# Editing a minibinder against an EthD domain-containing protein

The target is an EthD domain-containing protein from a Dehalococcoidia bacterium.

Target sequence: MEGRFSRSLLYVLTNCKDPSQDAQFNEWYNHTHLPDVVNSGLLQNPIRFVKATDSPDDQQPRYLATYESDSDDPARLMDEVTKMAVRLDELGRVHPAIDVAFVGMLRRIEGGYWSRSCNHKVNGVMAVFTNCSDPSRDEEFNHWFNDNHESDILSTGGFNADYRYEDINPQPDRGKYLALYESGIDPLKAEEMMDAHREWFVQNNRRTDLSRPVSRTVYRRIRPPV

Starting binder sequence: VDEKVEKALDKLRDANADFFKNYYATKDPKKRKRLLKKAIKKSKKLAKAIEKLIKKYPEEADEELEFLKEVALNRAERYKAKLKAQQ

Structure prediction before any mutation:
């Protein structure tokens, strides 16, 4: 994130179970939980986001937190993160209203980073989970994504960088592959700019039959402040 | 420069689409090696064409033209690495 293409990314989706505690929950998250995670020495550069839209058909969790590591062993890192989380809960340092909807340990995809600018201001992200529709053609899918699709999306003008990761323990209904698109503008506007190019992508054969989208969610940054 | 930027971008995207189509349609290592060499040459040629557009229209050059040039150069390097791995 922010021009850093870390070897591992912890991707955490949460809700606050009690809406009356939302402000208190976010205060705890920002000022107690994020420092506790960083002080473990396991993870760095936390960024928190809130879902940019409240569509009634959108079942995606409200909050995203991303954490970075240069560990070469994401499976071992995930075990250590799990132990840390258990320890924090045993110490009474976990907010009782937290609903942990998803925790993904992701490994960077080599060649999966593109950037338009040396200024990596992040106002928000578009998070896209995909599967390859034919697992025997994963190399072709990832080659297309890295060398064709990422630059096409960035060329629509709203996103400044793209980071690709794969889940080390993928679930079919969550998507194996993550693409994070960073925006220095309102990420909903960036998504609108991208969507305005849809006809061009279809007419110019820029899509693949190997891509099966699972989810696309737009998040606005909340911590650290912009 | 906007129309010329769009035409350069279309050429970059079209060349890459032709490579993927042909490369994954064959299992012949010799044909794949030739396709990689051709893709490297085309990507470098496109980067030079974009650089010429920047020099010819310096007041109209922007971050988009520089990005397209970087994409073309990065693809050339990625295809060189893939060609080396064909050993």
């Amino acid at each position: 994130m922010e021009g850093r293409f870390s070897r591992s990314l912890l991707y955490v989706l949460t809700n606050c179970k009690d809406p009356s505690q939302d402000a208190q929950f976010n205060e705890w998250y920002n000022h107690t939980h994020l420092p506790d995670v960083v002080n473990s020495g396991l993870l760095q550069n936390p960024i928190r986001f809130v879902k940019a839209t409240d569509s009634p058909d959108d079942q995606q969790p409200r909050y995203l937190a991303t954490y970075e590591s240069d560990s070469d062993d994401p499976a071992r890192l995930m075990d250590e993160v799990t132990k840390m989380a258990v320890r924090l809960d045993e110490l009474g340092r976990v907010h009782p209203a937290i609903d942990v909807a998803f925790v993904g340990m992701l490994r960077r995809i080599e060649g999966g980073y593109w950037s338009r600018s040396c200024n990596h201001k992040v106002n928000g992200v578009m998070a896209v989970f995909t599967n390859c529709s034919d697992p025997s053609r994963d190399e072709e899918f990832n080659h297309w994504f890295n060398d064709n699709h990422e630059s096409d999306i960035l060329s629509t003008g709203g996103f400044n960088a793209d980071y690709r990761y794969e889940d080390i323990n993928p679930q079919p209904d969550r998507g194996k592959y993550l693409a994070l698109y960073e925006s220095g503008i309102d990420p909903l506007k960036a998504e609108e700019m991208m969507d305005a190019h849809r006809e061009w992508f279809v007419q110019n054969n820029r899509r693949t039959d190997l891509s099966r989208p699972v989810s696309r969610t737009v998040y606005r940054r909340i911590r650290p402040p912009v | 420069v906007d129309e010329k930027v769009e035409k350069a971008l279309d050429k970059l995207r079209d060349a890459n689409a032709d490579f993927f189509k042909n490369y994954y349609a064959t299992k012949d290592p010799k044909k794949r090696k030739r396709l990689l060499k051709k893709a490297i040459k085309k990507s470098k040629k496109l980067a030079k064409a974009i650089e010429k557009l920047i020099k010819k229209y310096p007041e109209e050059a922007d971050e988009e033209l520089e990005f397209l040039k970087e994409v073309a150069l990065n693809r050339a390097e990625r295809y060189k690495a893939k060609l080396k791995a064909q050993q």

Every structure and outcome here is computed, and none has been measured.

## Glu6Arg + Arg13Gln

With Glu6Arg + Arg13Gln, both in binder helix 1, the design is predicted to bind far better than the start. Arg6 packs on target Trp200, whereas Glu6 had no steady contact. Arg13 formed a salt bridge with target Asp152 but sat near the like charge of Arg206. Neutral Gln13 instead hydrogen-bonds to target Asn148, Ser151 and Asp152, while binder Asp10 pairs with Arg206 and binder Tyr79 engages His143. Relief of repulsion may contribute, though neither edit is tested alone. Both carry forward in the current lead.

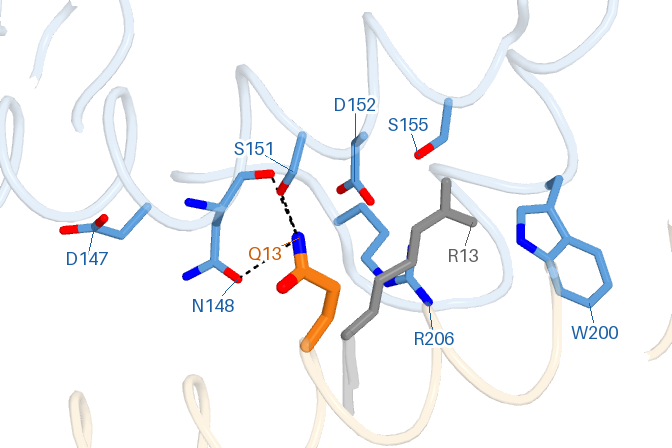
Arg13Gln near target Asn148, Ser151, Asp152 and Arg206, with the old side chain gray, the new one orange and target residues blue. The close-ups each come from a single predicted structure, whose polar contacts are dashed; the text goes by what most predictions agree on, which may be fewer bonds.

## Gln13Glu

Gln13Glu makes a far poorer predicted binder than the current lead. Glu13 gains a salt bridge with target Arg206, but glutamine's hydrogen bonds disappear, as does binder Asp10's bridge to that arginine. A carboxylate cannot donate hydrogen bonds as an amide does, which probably matters beside the acidic target Asp152. Gln13 stays.

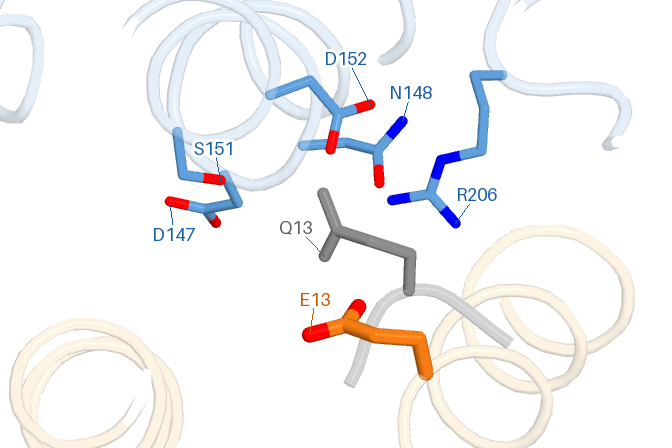
Gln13Glu beside target Asn148, Asp152 and Arg206.

## Tyr24Trp + Arg75Gln

The calculation strongly disfavors Tyr24Trp + Arg75Gln. Tyr24, in helix 1, packed on target Glu140 and hydrogen-bonded to His143; Trp24 only packs on His143. In helix 3, Gln75 trades arginine's bond to the target Asp147 backbone for bonds to Ser151 and Arg206. The binder adopts a different pose, suggesting that one or both original residues help position it. Neither edit is kept.

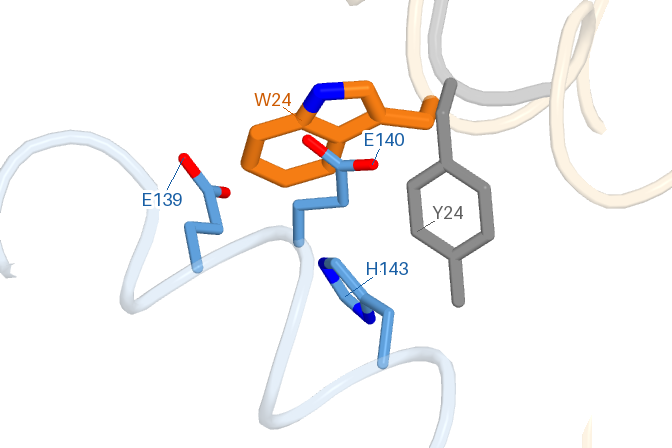
Tyr24Trp near target Glu140 and His143, with the old binder laid onto the new pose.

## Glu64Trp + Asn74Leu

Glu64Trp + Asn74Leu, both in helix 3, is expected to be a much weaker binder. Trp64 packs on target Ser155 but gives up the salt bridge with Arg116. Leu74 rests on target Trp114, as asparagine did. The lost charge pair is a plausible cause, although binder Tyr79 also loses its bond to His143. The current lead stands.

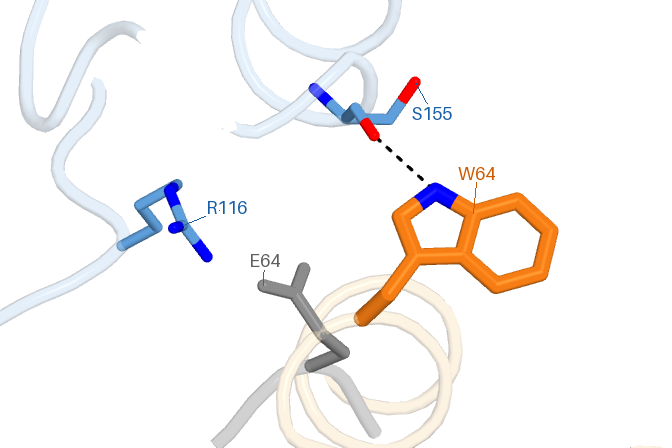
Glu64Trp with target Arg116 and Ser155.

## Gln13Asp + Asn16Asp

By the model, Gln13Asp + Asn16Asp is far less likely to bind. Like Glu13, Asp13 pairs with target Arg206 while glutamine's hydrogen bonds and binder Asp10's salt bridge vanish. Position 16 only grazes the target before and after, and the pose shifts. Added negative charge seems ill suited to a surface bearing Asp147 and Asp152, and both edits are dropped.

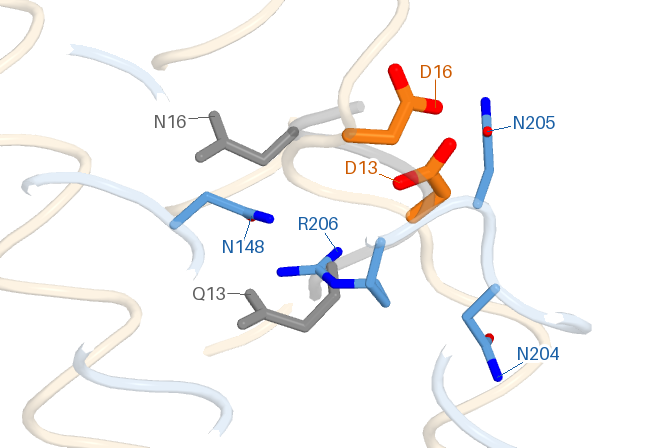
Gln13Asp + Asn16Asp near target Asn148 and Arg206, with the old binder laid onto the new pose.

## Gln13Met + Phe67Tyr

Gln13Met + Phe67Tyr is predicted to bind much worse. Met13 contacts target Arg206 but has no amide to serve Asn148, Ser151 and Asp152. In helix 3, Phe67 lay against target Ser115, Arg116, Ser151 and Leu154; Tyr67 leaves Ser115 and Ser151 and reaches Ser155. Either change could be costly, and neither is retained.

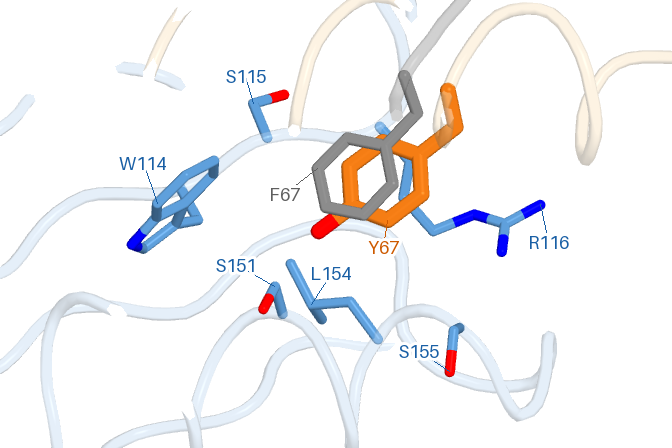
Phe67Tyr among target Ser115, Arg116, Ser151, Leu154 and Ser155.

## Gln13Tyr + Tyr79Val

The design with Gln13Tyr + Tyr79Val is a far poorer predicted binder. The model cannot place it reliably, so its new contacts are unknown. It removes both the Gln13 amide and the helix 3 tyrosine that packed on and hydrogen-bonded to target His143, a role that small, nonpolar valine is unlikely to fill. The current lead is unchanged.

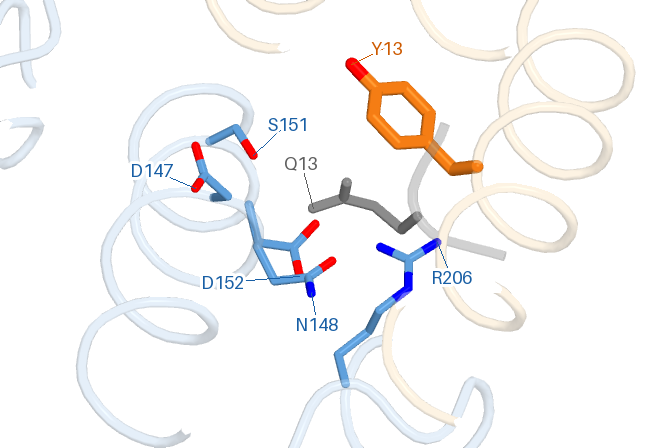
Gln13Tyr near target Asn148, Ser151 and Asp152, with the variant laid onto the earlier design's pose.

## Tyr24Glu

Tyr24Glu alone is heavily disfavored by the calculation, and its placement is also uncertain. The edit replaces a ring that packed on target Glu140 and bonded to His143 with an acid near Glu139 and Glu140. Lost packing and charge repulsion are both reasonable explanations. Tyr24 remains.

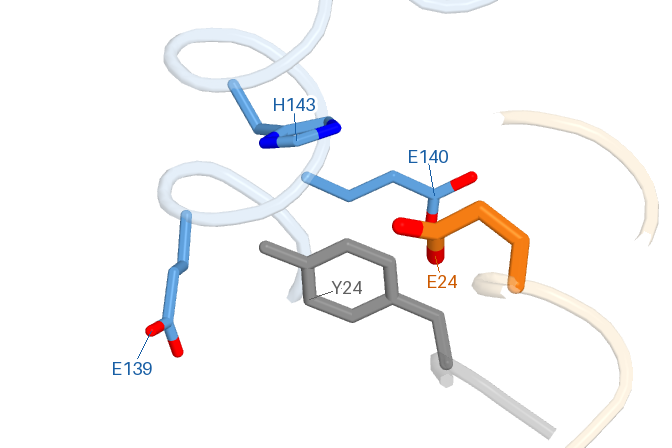
Tyr24Glu with target Glu139, Glu140 and His143.

## Val71Tyr + Tyr79Thr

With Val71Tyr + Tyr79Thr in helix 3, the design is expected to be a far weaker binder. Tyr71 preserves valine's packing on target Trp114 and Ser151 and adds bonds to the Asn146 and Asp147 backbone. However, Thr79 loses His143, and binder Gln13 and Arg75 lose their bonds to the target backbone. The larger ring may displace useful contacts, or the loss of Tyr79 may dominate. Both edits are discarded.

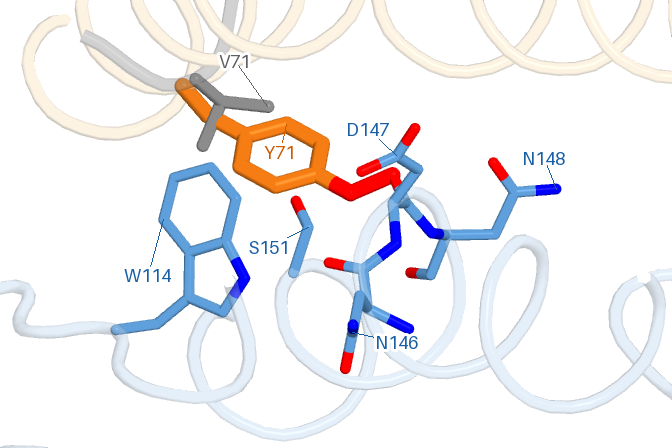
Val71Tyr near target Trp114, Asn146, Asp147 and Ser151.

## Asp10Leu

Asp10Leu, in helix 1, is predicted to bind far worse. Leucine packs on target Trp200 but forfeits the salt bridge with Arg206. Binder Arg75 now lies near that like charge, and Gln13 loses bonds to the Asn148 backbone and Ser151. Asp10 appears to offset Arg206 and support the neighboring polar network, and it stays.

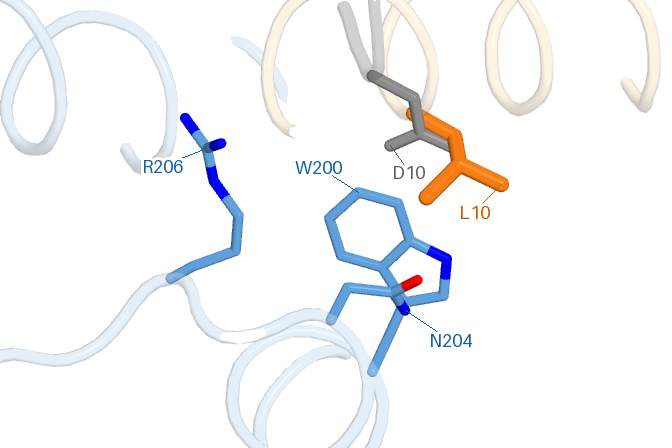
Asp10Leu beside target Trp200 and Arg206.

## Ala17Leu + Asn74Thr

Ala17Leu + Asn74Thr gives a better predicted binder. In helix 1, Leu17 reaches target Asn148, where alanine had no steady contact, and Thr74 maintains the packing on Trp114. Binder Asn16 and Phe20 also settle against Asn148 and Leu9 against Ser155, while Phe19 leaves His143. Fuller packing along helix 1 may explain the gain, but the edits are not separated. Both join the current lead.

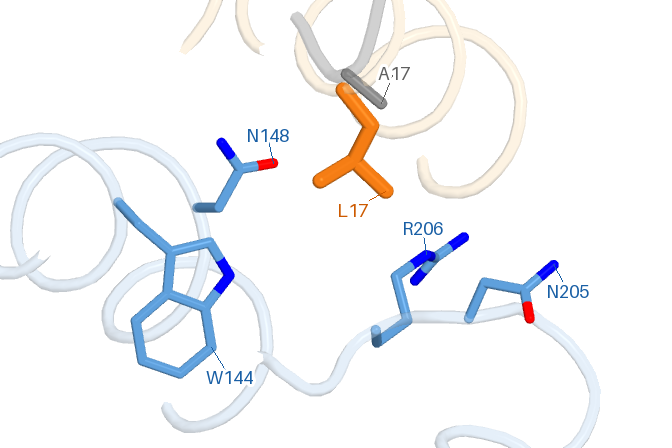
Ala17Leu near target Trp144, Asn148 and Arg206.

## Phe67Tyr + Glu70Tyr

The model rates Phe67Tyr + Glu70Tyr as less likely to bind than the current lead. Tyr70 packs on target Trp114, whereas Glu70 only brushed Ser115. Tyr67 again loses target Ser115 and Ser151, hinting that its hydroxyl fits poorly here, and binder Asn16 and Phe20 come away from Asn148. Neither edit carries forward.

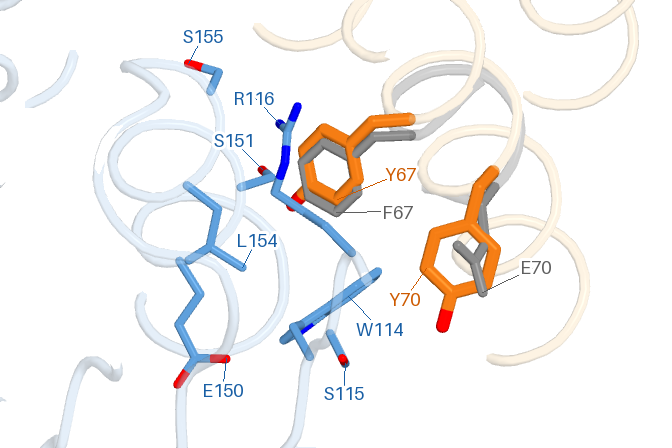
Phe67Tyr + Glu70Tyr near target Trp114, Ser115, Arg116 and Leu154.

## Leu9Glu + Phe67Met

Leu9Glu + Phe67Met is strongly disfavored by the calculation. Glu9, in helix 1, exchanges packing on target Ser155 for a salt bridge with Arg116. Met67 lies on target Trp114 and Ser115, abandoning Arg116, Ser151 and Leu154, and binder Gln13 loses Asp152. A flexible chain may fill this patch less well than a flat ring, though Glu9 could share the blame. Leu9 and Phe67 stay.

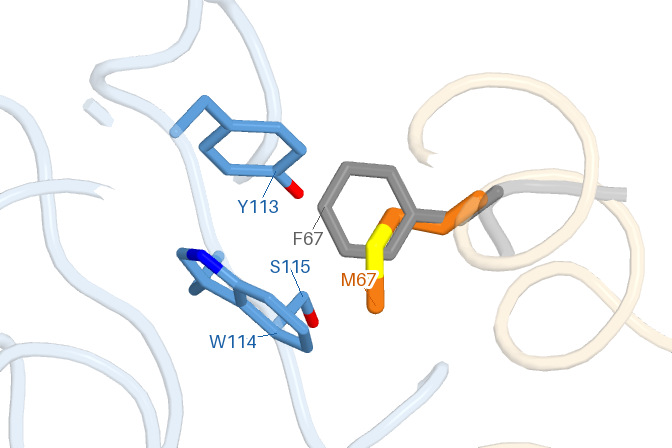
Phe67Met near target Trp114 and Ser115, with the old binder laid onto the new pose.

## Phe67Lys + Arg78Ala

Phe67Lys + Arg78Ala is expected to be a much weaker binder, and no dependable pose emerges. Lysine would bring positive charge near target Arg116 in place of the ring. Alanine removes the helix 3 arginine that paired with target Asp147, bonded to the Gly111 backbone and packed on Trp114. Either loss could explain the result, and both edits are dropped.

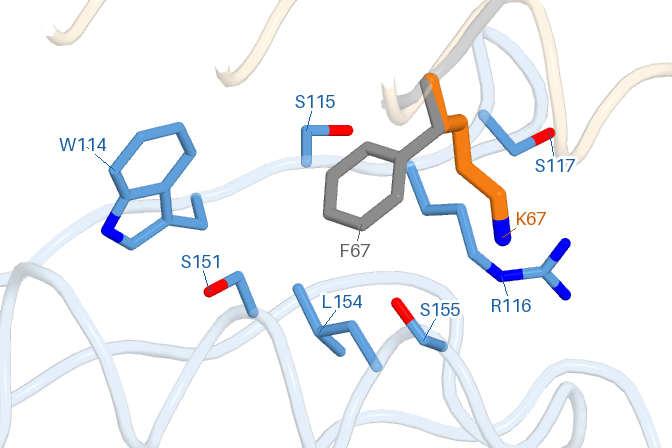
Phe67Lys near target Arg116, Ser151 and Leu154, with the variant laid onto the earlier design's pose.

## Glu64Asp

Glu64Asp is predicted to bind better. The salt bridge with target Arg116 persists, and binder Phe20 loses its packing on Asn148, so the contacts do not explain the gain. The shorter acid might hold the charge pair with less flexibility. Asp64 enters the current lead.

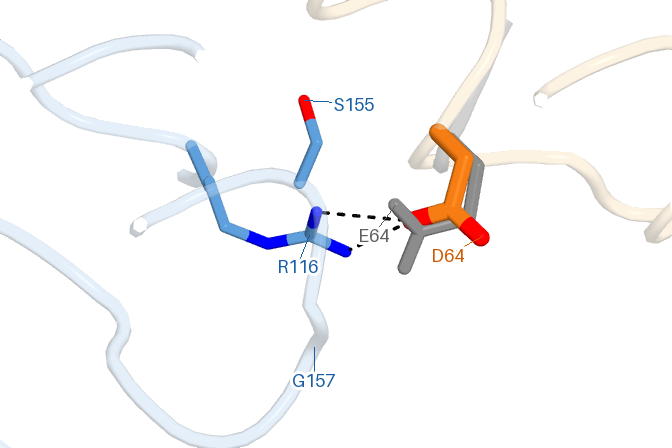
Glu64Asp beside target Arg116 and Ser155.

## Glu59Asp

Glu59Asp leaves predicted binding about the same. This binder loop position makes no steady target contact with either acid, consistent with the neutral outcome. The current lead keeps Glu59.

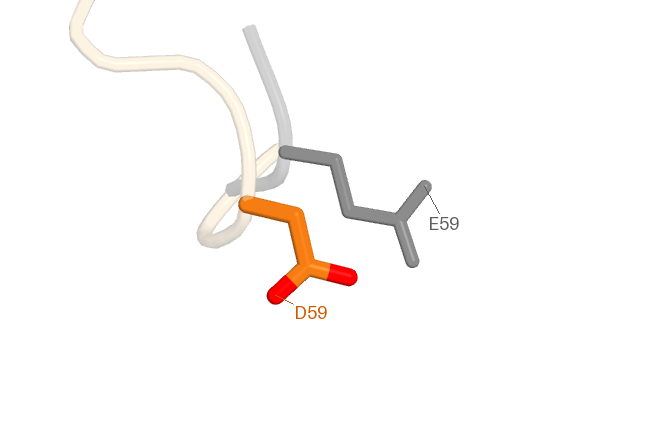
Glu59Asp, with no target residue close enough to be drawn.

## The final design

The best design carries Glu6Arg + Arg13Gln + Ala17Leu + Glu64Asp + Asn74Thr. It has a confidently modelled interface and is predicted to bind far better than the start.

Final binder sequence: VDEKVRKALDKLQDANLDFFKNYYATKDPKKRKRLLKKAIKKSKKLAKAIEKLIKKYPEEADEDLEFLKEVALTRAERYKAKLKAQQ

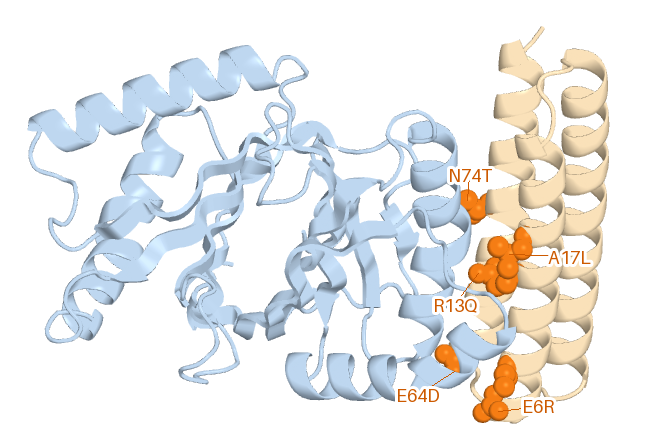
The final complex, with the target pale blue, the binder pale orange and side chains that differ from the start as orange spheres.

## What this target wants

On binder helix 1, the predictions favor a neutral amide at 13, bonding to target Asn148, Ser151 and Asp152, an acid at 10 facing Arg206, and tyrosine at 24 against Glu140 and His143. Single edits support each of these. Arg6 on target Trp200 and Leu17 on Asn148 are favored only as members of paired edits.

On helix 3, the predictions favor an acid at 64 facing target Arg116, with aspartate ahead of glutamate. Paired edits also argue for keeping Phe67 against target Leu154 and its neighbors, compact Val71 and Thr74 on Trp114, Arg75 and Arg78 at Asp147, and Tyr79 at His143.

The calculations argue against acids at binder positions 13 and 24, and against trading the charge pairs at 10 and 64 for hydrophobic bulk. New salt bridges and aromatic contacts repeatedly fail to improve predicted binding when they come at the expense of existing hydrogen bonds and packing.